# A helical minibinder against a cobinamide kinase

The target is adenosyl cobinamide kinase/adenosyl cobinamide phosphate guanylyltransferase from Eubacterium, possibly just one domain of it: MLKLFIGGNSQGHNDLAIKAYNGIIADGKEDSIESIENADVIVNYHEFVRKIMENGKDPLEFSQNINAKAVACDEVGCGVVPMDKKQILYREAVGRSCCILAERAERVTRVICGIGVIIK

The starting binder is a 68-residue minibinder: SEREEEKRAALQELRSFRDDLERAHEKYREQVAAGELSEEQQREKQAKFREAGEELKEMAERVRELLQ

Structure prediction before any mutation:
Amino acid sequence: MLKLFIGGNSQGHNDLAIKAYNGIIADGKEDSIESIENADVIVNYHEFVRKIMENGKDPLEFSQNINAKAVACDEVGCGVVPMDKKQILYREAVGRSCCILAERAERVTRVICGIGVIIK
Amino acid sequence: SEREEEKRAALQELRSFRDDLERAHEKYREQVAAGELSEEQQREKQAKFREAGEELKEMAERVRELLQ
């Protein structure tokens, strides 16, 4: 049963995901796709999305099939800085991936300033 | 229309973030009242809440531009 933690950069959602389940932890930024697919807890899920896209694969399919019990993902939004097409596609992919995870999750927690607010 | 749907979605996101921020701030006040946070932790969280307040203001400005 999946618990999803979302937040802006450095809001503490990775730490909360790690505390939510005692198991194998993988980092979407640092670990291989295979390691992440086999993890119980995934932090930096938005970087996993980037890694999948860089490998020419579909992050939505991975998001439908991961077996992790806790996932932390940054809320990747539109900043005030102009974005090229590649950055726009990345933002959209993270958003759609998080929607898939949120639909699957039994609980979704938005983390603001280290404080979790349950929104599902 | 597409523009009206964009306006509705943006307003919805603004209200959602404001409500979530208010709930998070209330929990922070409870933690302070319970003596759960050091003075340094309080300063760090106060700075983060100020940054979140600025983000809320930026979101509100973007919504205002869409309504024009």

The site centres on the target's C-terminal strands, which present R110, I112, I115, G116, V117 and I119, and on the loop residues C113 and G114, with E75 in another loop nearby. At the start, the binder's first helix lies against the strands and its second helix meets C113 and I115.

Every structure and outcome here is a computer prediction, not a laboratory measurement. Each variant is built from and compared with the parent, meaning the best design so far.

## Where the two helices meet the site

We begin with D to Q at position 20, in the first helix. The binder's D20 rests against the target's R110 and forms a salt bridge with it. The predicted affinity falls below the parent's. The variant has no reliable placement on the target, so its contacts are unknown. Q is longer and more flexible than D and may fit less neatly beside R110.

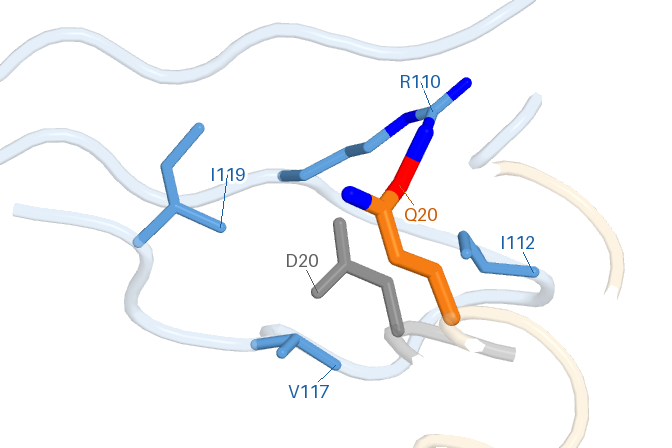
D to Q at position 20 near R110, I112, V117 and I119, with the old side chain gray, the new one orange and target residues blue. These views use one predicted model apiece and draw its polar contacts as dashes; the text counts only contacts that most of the models share.

Next is A to R at position 24, where the binder's small alanine sits against the target's I115. Following this swap, the binder is predicted to bind more weakly. Its position becomes uncertain, plausibly because a long, charged side chain is hard to accommodate where a methyl group meets a hydrophobic surface.

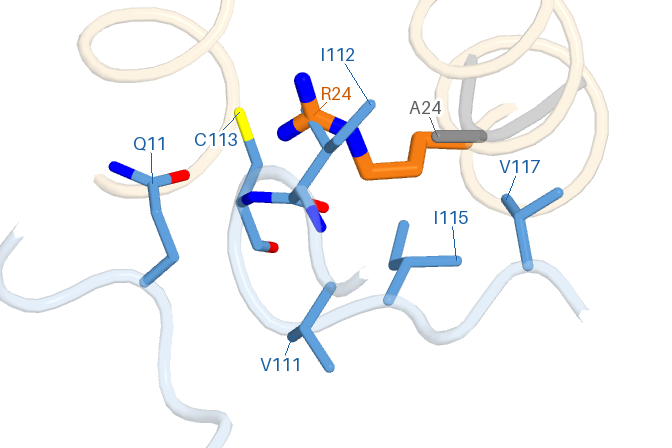
A to R at position 24, overlaid on the parent's pose, near target I112, C113, I115 and V117.

In the second helix, K to N at position 45 replaces a lysine that hydrogen-bonds to the backbone of the target's C113. The expected effect is weaker binding. No dependable pose emerges. Short, polar N probably offers neither lysine's reach nor much nonpolar surface to make up for it.

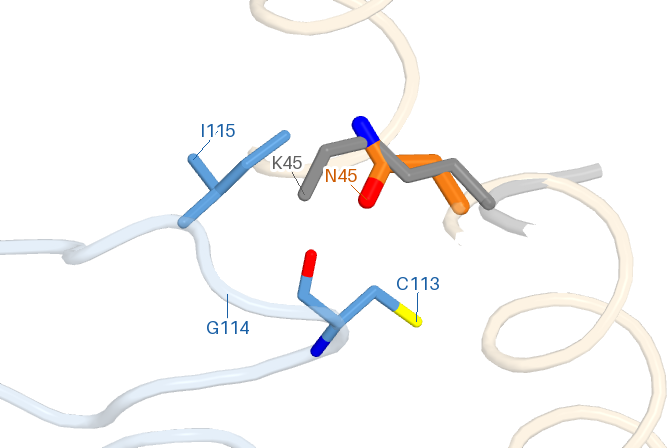
K to N at position 45 beside target C113, G114 and I115.

The next variant combines A to D at position 24 with K to A at position 45, altering the contacts with the target's I115 and the C113 backbone, respectively. The binder bearing both is predicted to engage the target less tightly than the parent does. Its docking is unresolved. Charge against I115 and the loss of a hydrogen-bond donor could each hurt, and we cannot separate them.

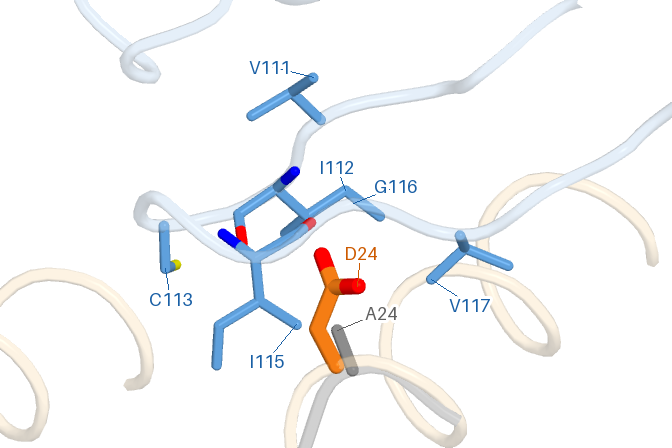
A to D at position 24, overlaid on the parent's pose, near target I112, C113, I115 and V117.

Now K to G at position 27 comes with K to Y at position 45. The binder's K27 lies against the target's I115 and hydrogen-bonds to the G116 backbone, while K45 bonds to the C113 backbone. The computed affinity is diminished, and the binding geometry is unclear. Glycine removes packing surface and tends to loosen helices, but the bulky tyrosine could also be responsible.

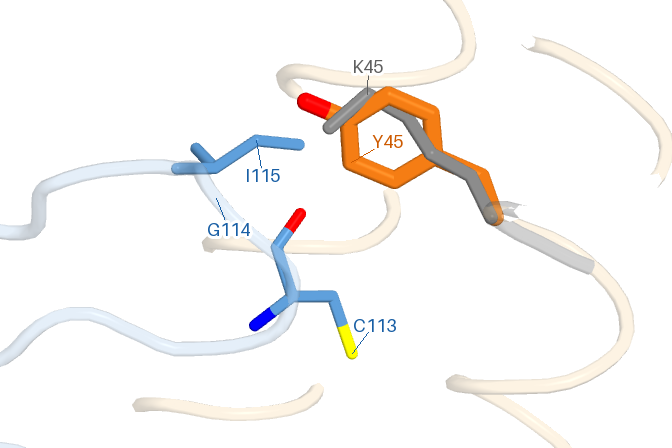
K to Y at position 45, overlaid on the parent's pose, beside target C113, G114 and I115.

## Around I115 and the adjoining loop

This variant pairs Y to D at position 28 with A to E at position 52. The binder's Y28 leans on the target's I115, and A52 only grazes C113. After these swaps, modelled binding is weaker. There is no trustworthy pose to inspect. Both put carboxylates near uncharged target side chains, where shedding water is likely to be costly.

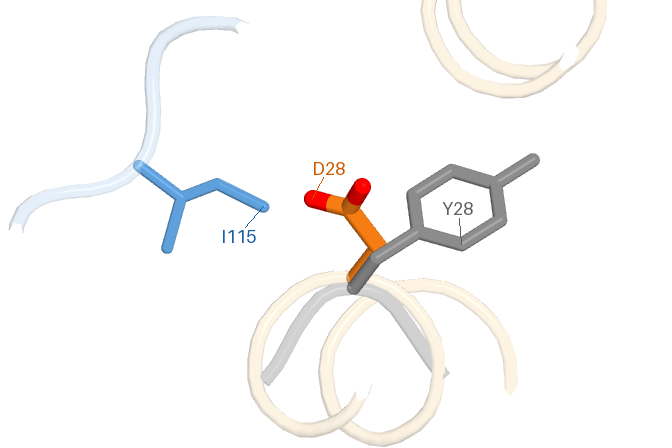
Y to D at position 28, overlaid on the parent's pose, next to target I115.

Y to E at position 28 changes only the ring that leans on the target's I115. The predicted effect is that binding weakens. The variant cannot be placed with confidence. With this swap isolated, we can infer that a carboxylate is a poor substitute for an aromatic surface here.

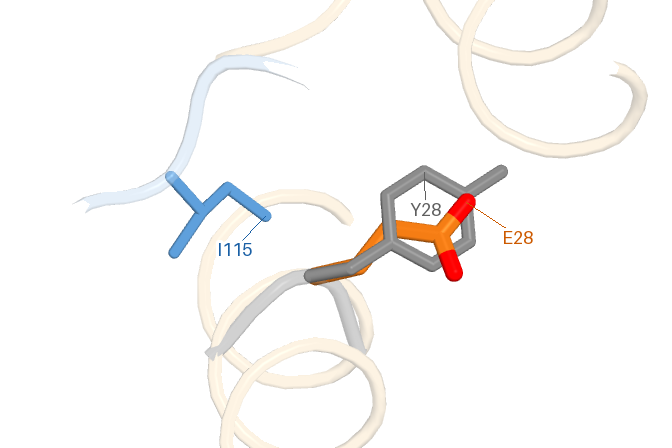
Y to E at position 28, overlaid on the parent's pose, next to target I115.

K to I at position 27 replaces the lysine that touches the target's I115 and bonds to the G116 backbone. This variant is predicted to engage the target more tightly than the parent does. The binder's I27 keeps the I115 contact and gives up the hydrogen bond. A branched, nonpolar side chain probably suits that isoleucine well enough to outweigh a bond that competes with water. This variant becomes the parent.

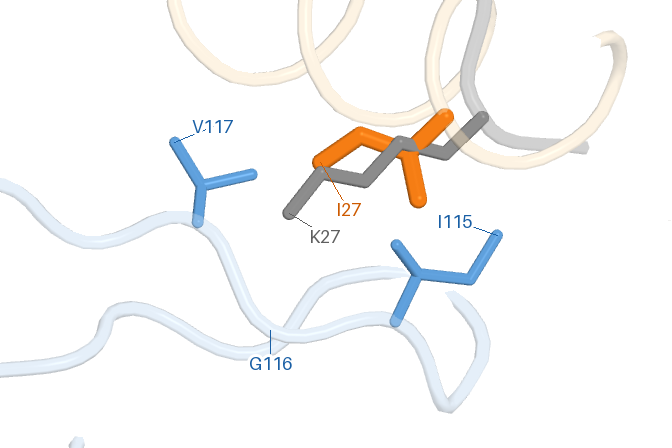
K to I at position 27 beside target I115, G116 and V117.

F to I at position 49 replaces a ring in the second helix that presses on the target's C113 and I115. The predicted affinity drops sharply, and the pose becomes unreliable. Both side chains are hydrophobic, so shape is the likely issue: isoleucine may be unable to cover both target residues as the broad ring does.

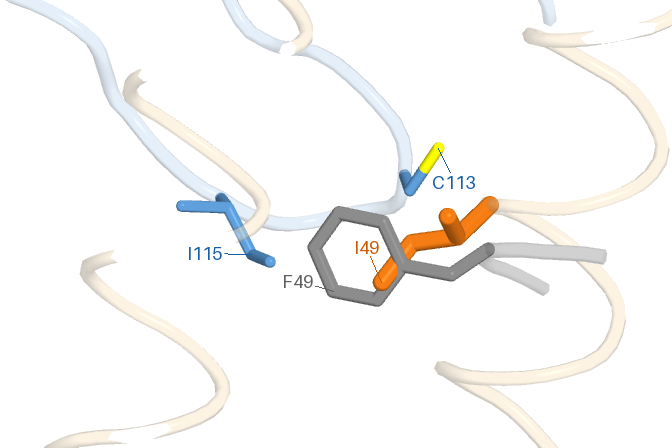
F to I at position 49 against target C113 and I115.

## The R110 patch and the C113 backbone

D to E at position 20 lengthens the acid that pairs with the target's R110. Following this swap, the binder is expected to bind far more weakly. No convincing arrangement is found, although the charge is preserved. Together with the glutamine variant, this suggests that a longer, flexible side chain fits poorly here.

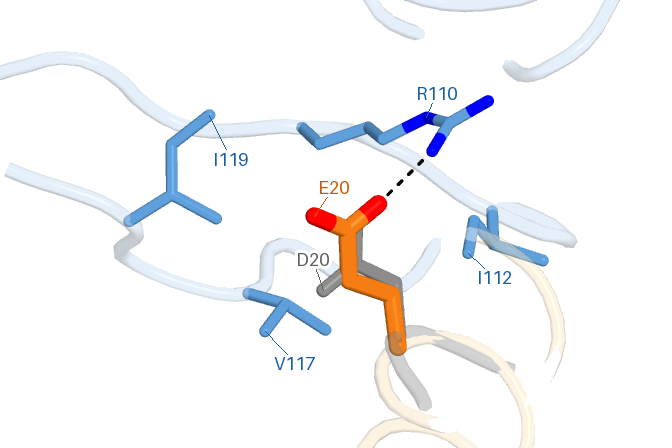
D to E at position 20 near target R110, I112, V117 and I119.

Next is K to I at position 45. In the current parent, K45 bonds to the target's C113 backbone and also touches I115. The computed effect is that binding gets neither appreciably stronger nor weaker. I45 keeps the I115 contact without the hydrogen bond. Elsewhere, the binder's F17 loses its packing against R110, and its L21 loses contact with I112. Nonpolar packing may compensate here in a way that asparagine cannot. The parent keeps K45.

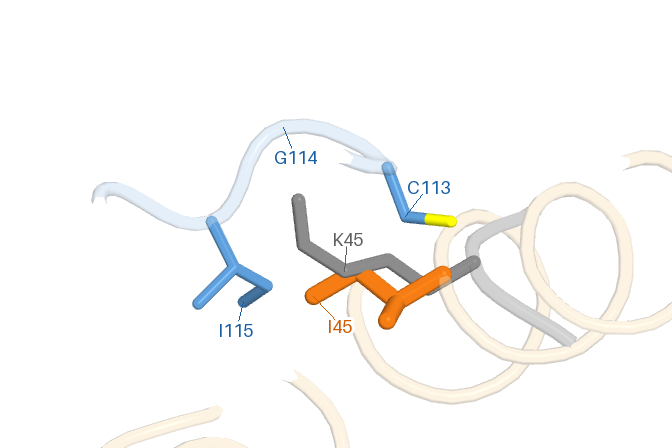
K to I at position 45 beside target C113, G114 and I115.

D to H at position 20 again changes the salt-bridge partner of the target's R110. The binder bearing it is predicted to hold the target more tightly than the parent does. H20 hydrogen-bonds to R110 and lies against both R110 and I119. The binder's E13 gains a salt bridge to R110, though it also comes near the like-charged target residue E75, and the binder's L21 loses its I112 contact. The compact ring seems to supply polar contact and packing together, while E13 takes over the charge pairing. H20 joins I27 in the new parent.

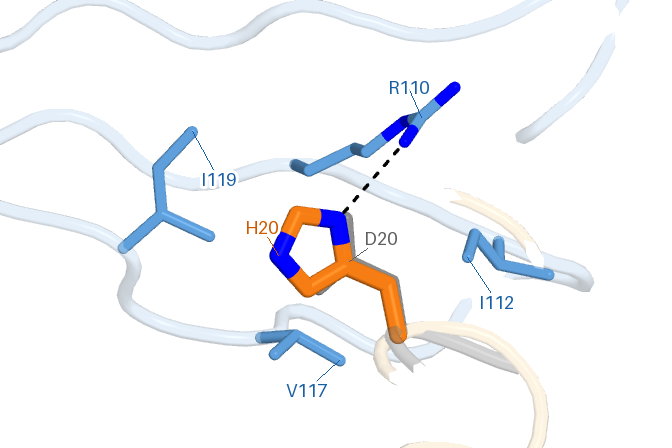
D to H at position 20 near target R110, I112, V117 and I119.

## The aromatic side chains and their neighbours

F to Y at position 17 is paired with Y to L at position 28. In this parent, the binder's F17 only brushes the target's R110 and I112, while Y28 rests on I115. The modelled affinity is greatly reduced. Yet Y17 sits against R110 and L28 still meets I115, so the contacts do not explain the loss, and neither swap can be blamed alone.

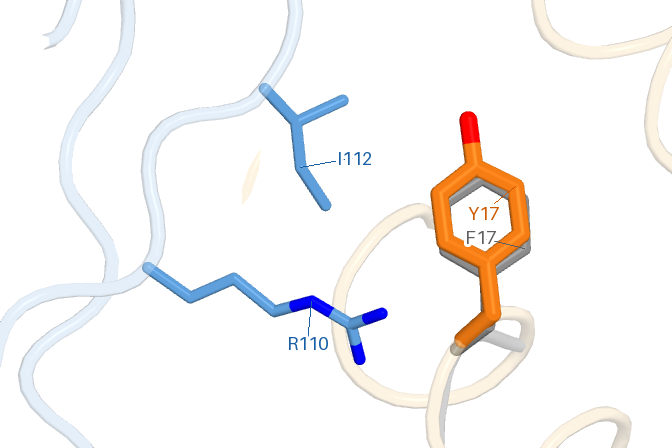
F to Y at position 17 near target R110 and I112.

In the second helix, K to D at position 48 comes with E to A at position 51. The binder's K48 touches the target's C113, and E51 has no consistent contact with the target. Following the pair, the binder is predicted to bind more strongly. D48 still touches C113, and A51 makes no lasting contact, which leaves the gain unexplained. Altered local charge or alanine's preference for helices might contribute, but neither swap is tested alone. Both pass into the new parent.

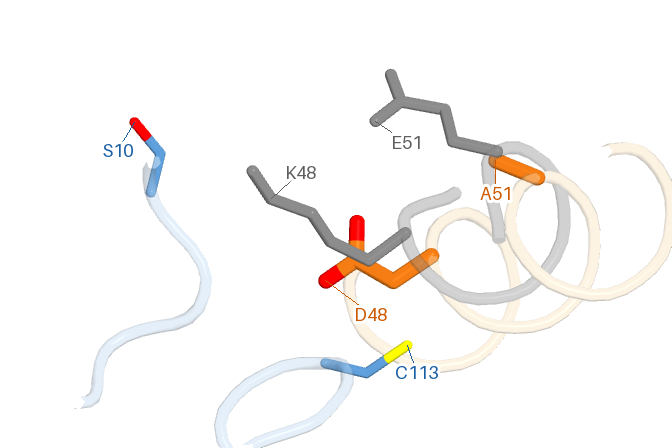
K to D at position 48 and E to A at position 51, with target S10 and C113.

A to W at position 52 enlarges a residue that only just reaches the target's C113. The expected effect is much weaker binding. The variant has no well-defined pose. Tryptophan probably needs more room than the loop allows, so a light contact need not signal a cavity to fill.

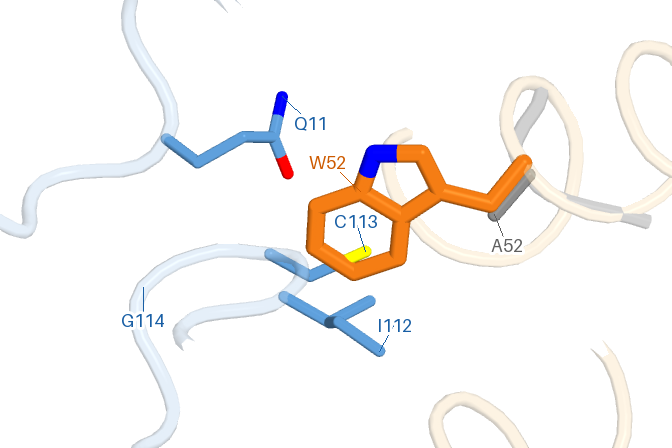
A to W at position 52, overlaid on the parent's pose, near target Q11, I112, C113 and G114.

F to L at position 17 is combined with Y to R at position 28. The binder's F17 now packs against the target's I112, while Y28 only skims I115. The binder bearing these swaps is predicted to engage the target far less tightly than the parent does. Its placement is uncertain. Losing the ring at I112 or bringing charge near I115 could be responsible, as could disturbing the binder's own packing.

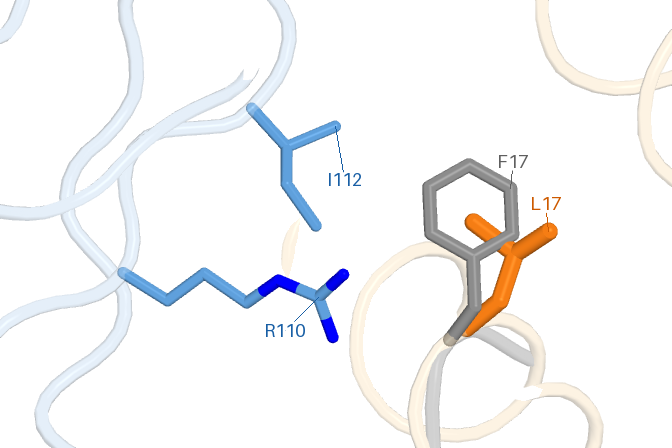
F to L at position 17, overlaid on the parent's pose, near target R110 and I112.

F to Y at position 49 adds a hydroxyl to the ring lying against the target's C113 and I115. The predicted affinity falls steeply, and no reliable complex is obtained. The hydroxyl may be crowded or buried without a partner. Taken with the isoleucine result, this suggests a snug space suited to phenylalanine's shape.

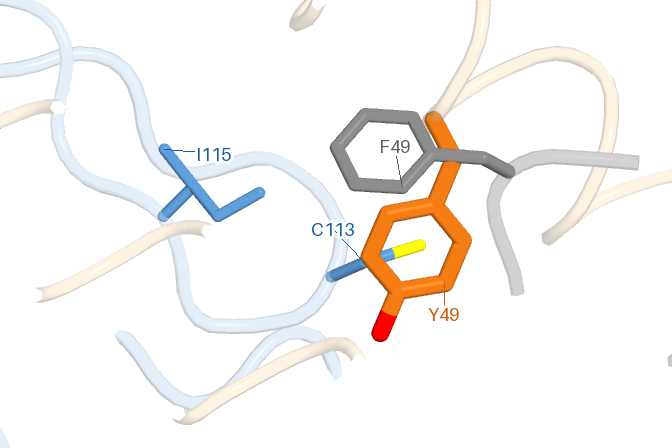
F to Y at position 49 against target C113 and I115.

## The interface as a whole

The best design carries D to H at position 20, K to I at position 27, K to D at position 48 and E to A at position 51. Its interface is modelled with confidence, and it is predicted to bind far better than the starting design.

Its sequence is: SEREEEKRAALQELRSFRDHLERAHEIYREQVAAGELSEEQQREKQADFRAAGEELKEMAERVRELLQ

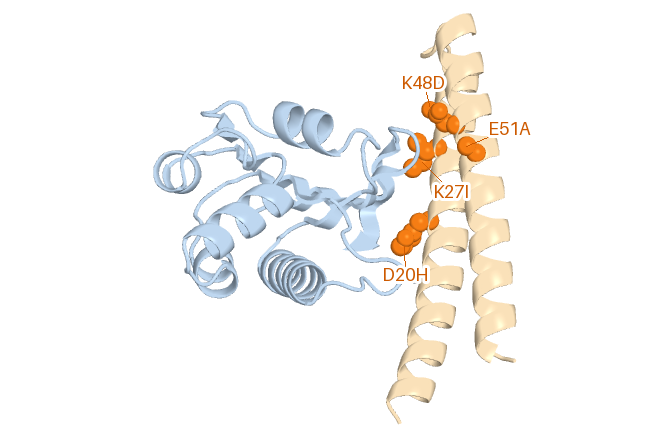
The final complex, with the target pale blue, the binder pale orange and the side chains that differ from the start as orange spheres.

The predictions favor close, nonpolar packing around the target's I112, C113 and I115. On the binder, that means a small A24, a hydrophobic I27 and phenylalanine at position 49, with F17 against I112 and R23 against V117. At the target's R110, they favor histidine at binder position 20, which also reaches I119, with E13 providing the salt bridge. Beside C113, K45 supplies a backbone hydrogen bond, though isoleucine does about as well, and D48 with A51 is favored as a pair.

The predictions argue against charged side chains at binder positions 24 and 28, Q or E at 20, N at 45, great bulk at 52, and even the conservative-looking I or Y at 49. They also favor leaving F17 and Y28 in place, although the evidence for F17 comes only from paired swaps.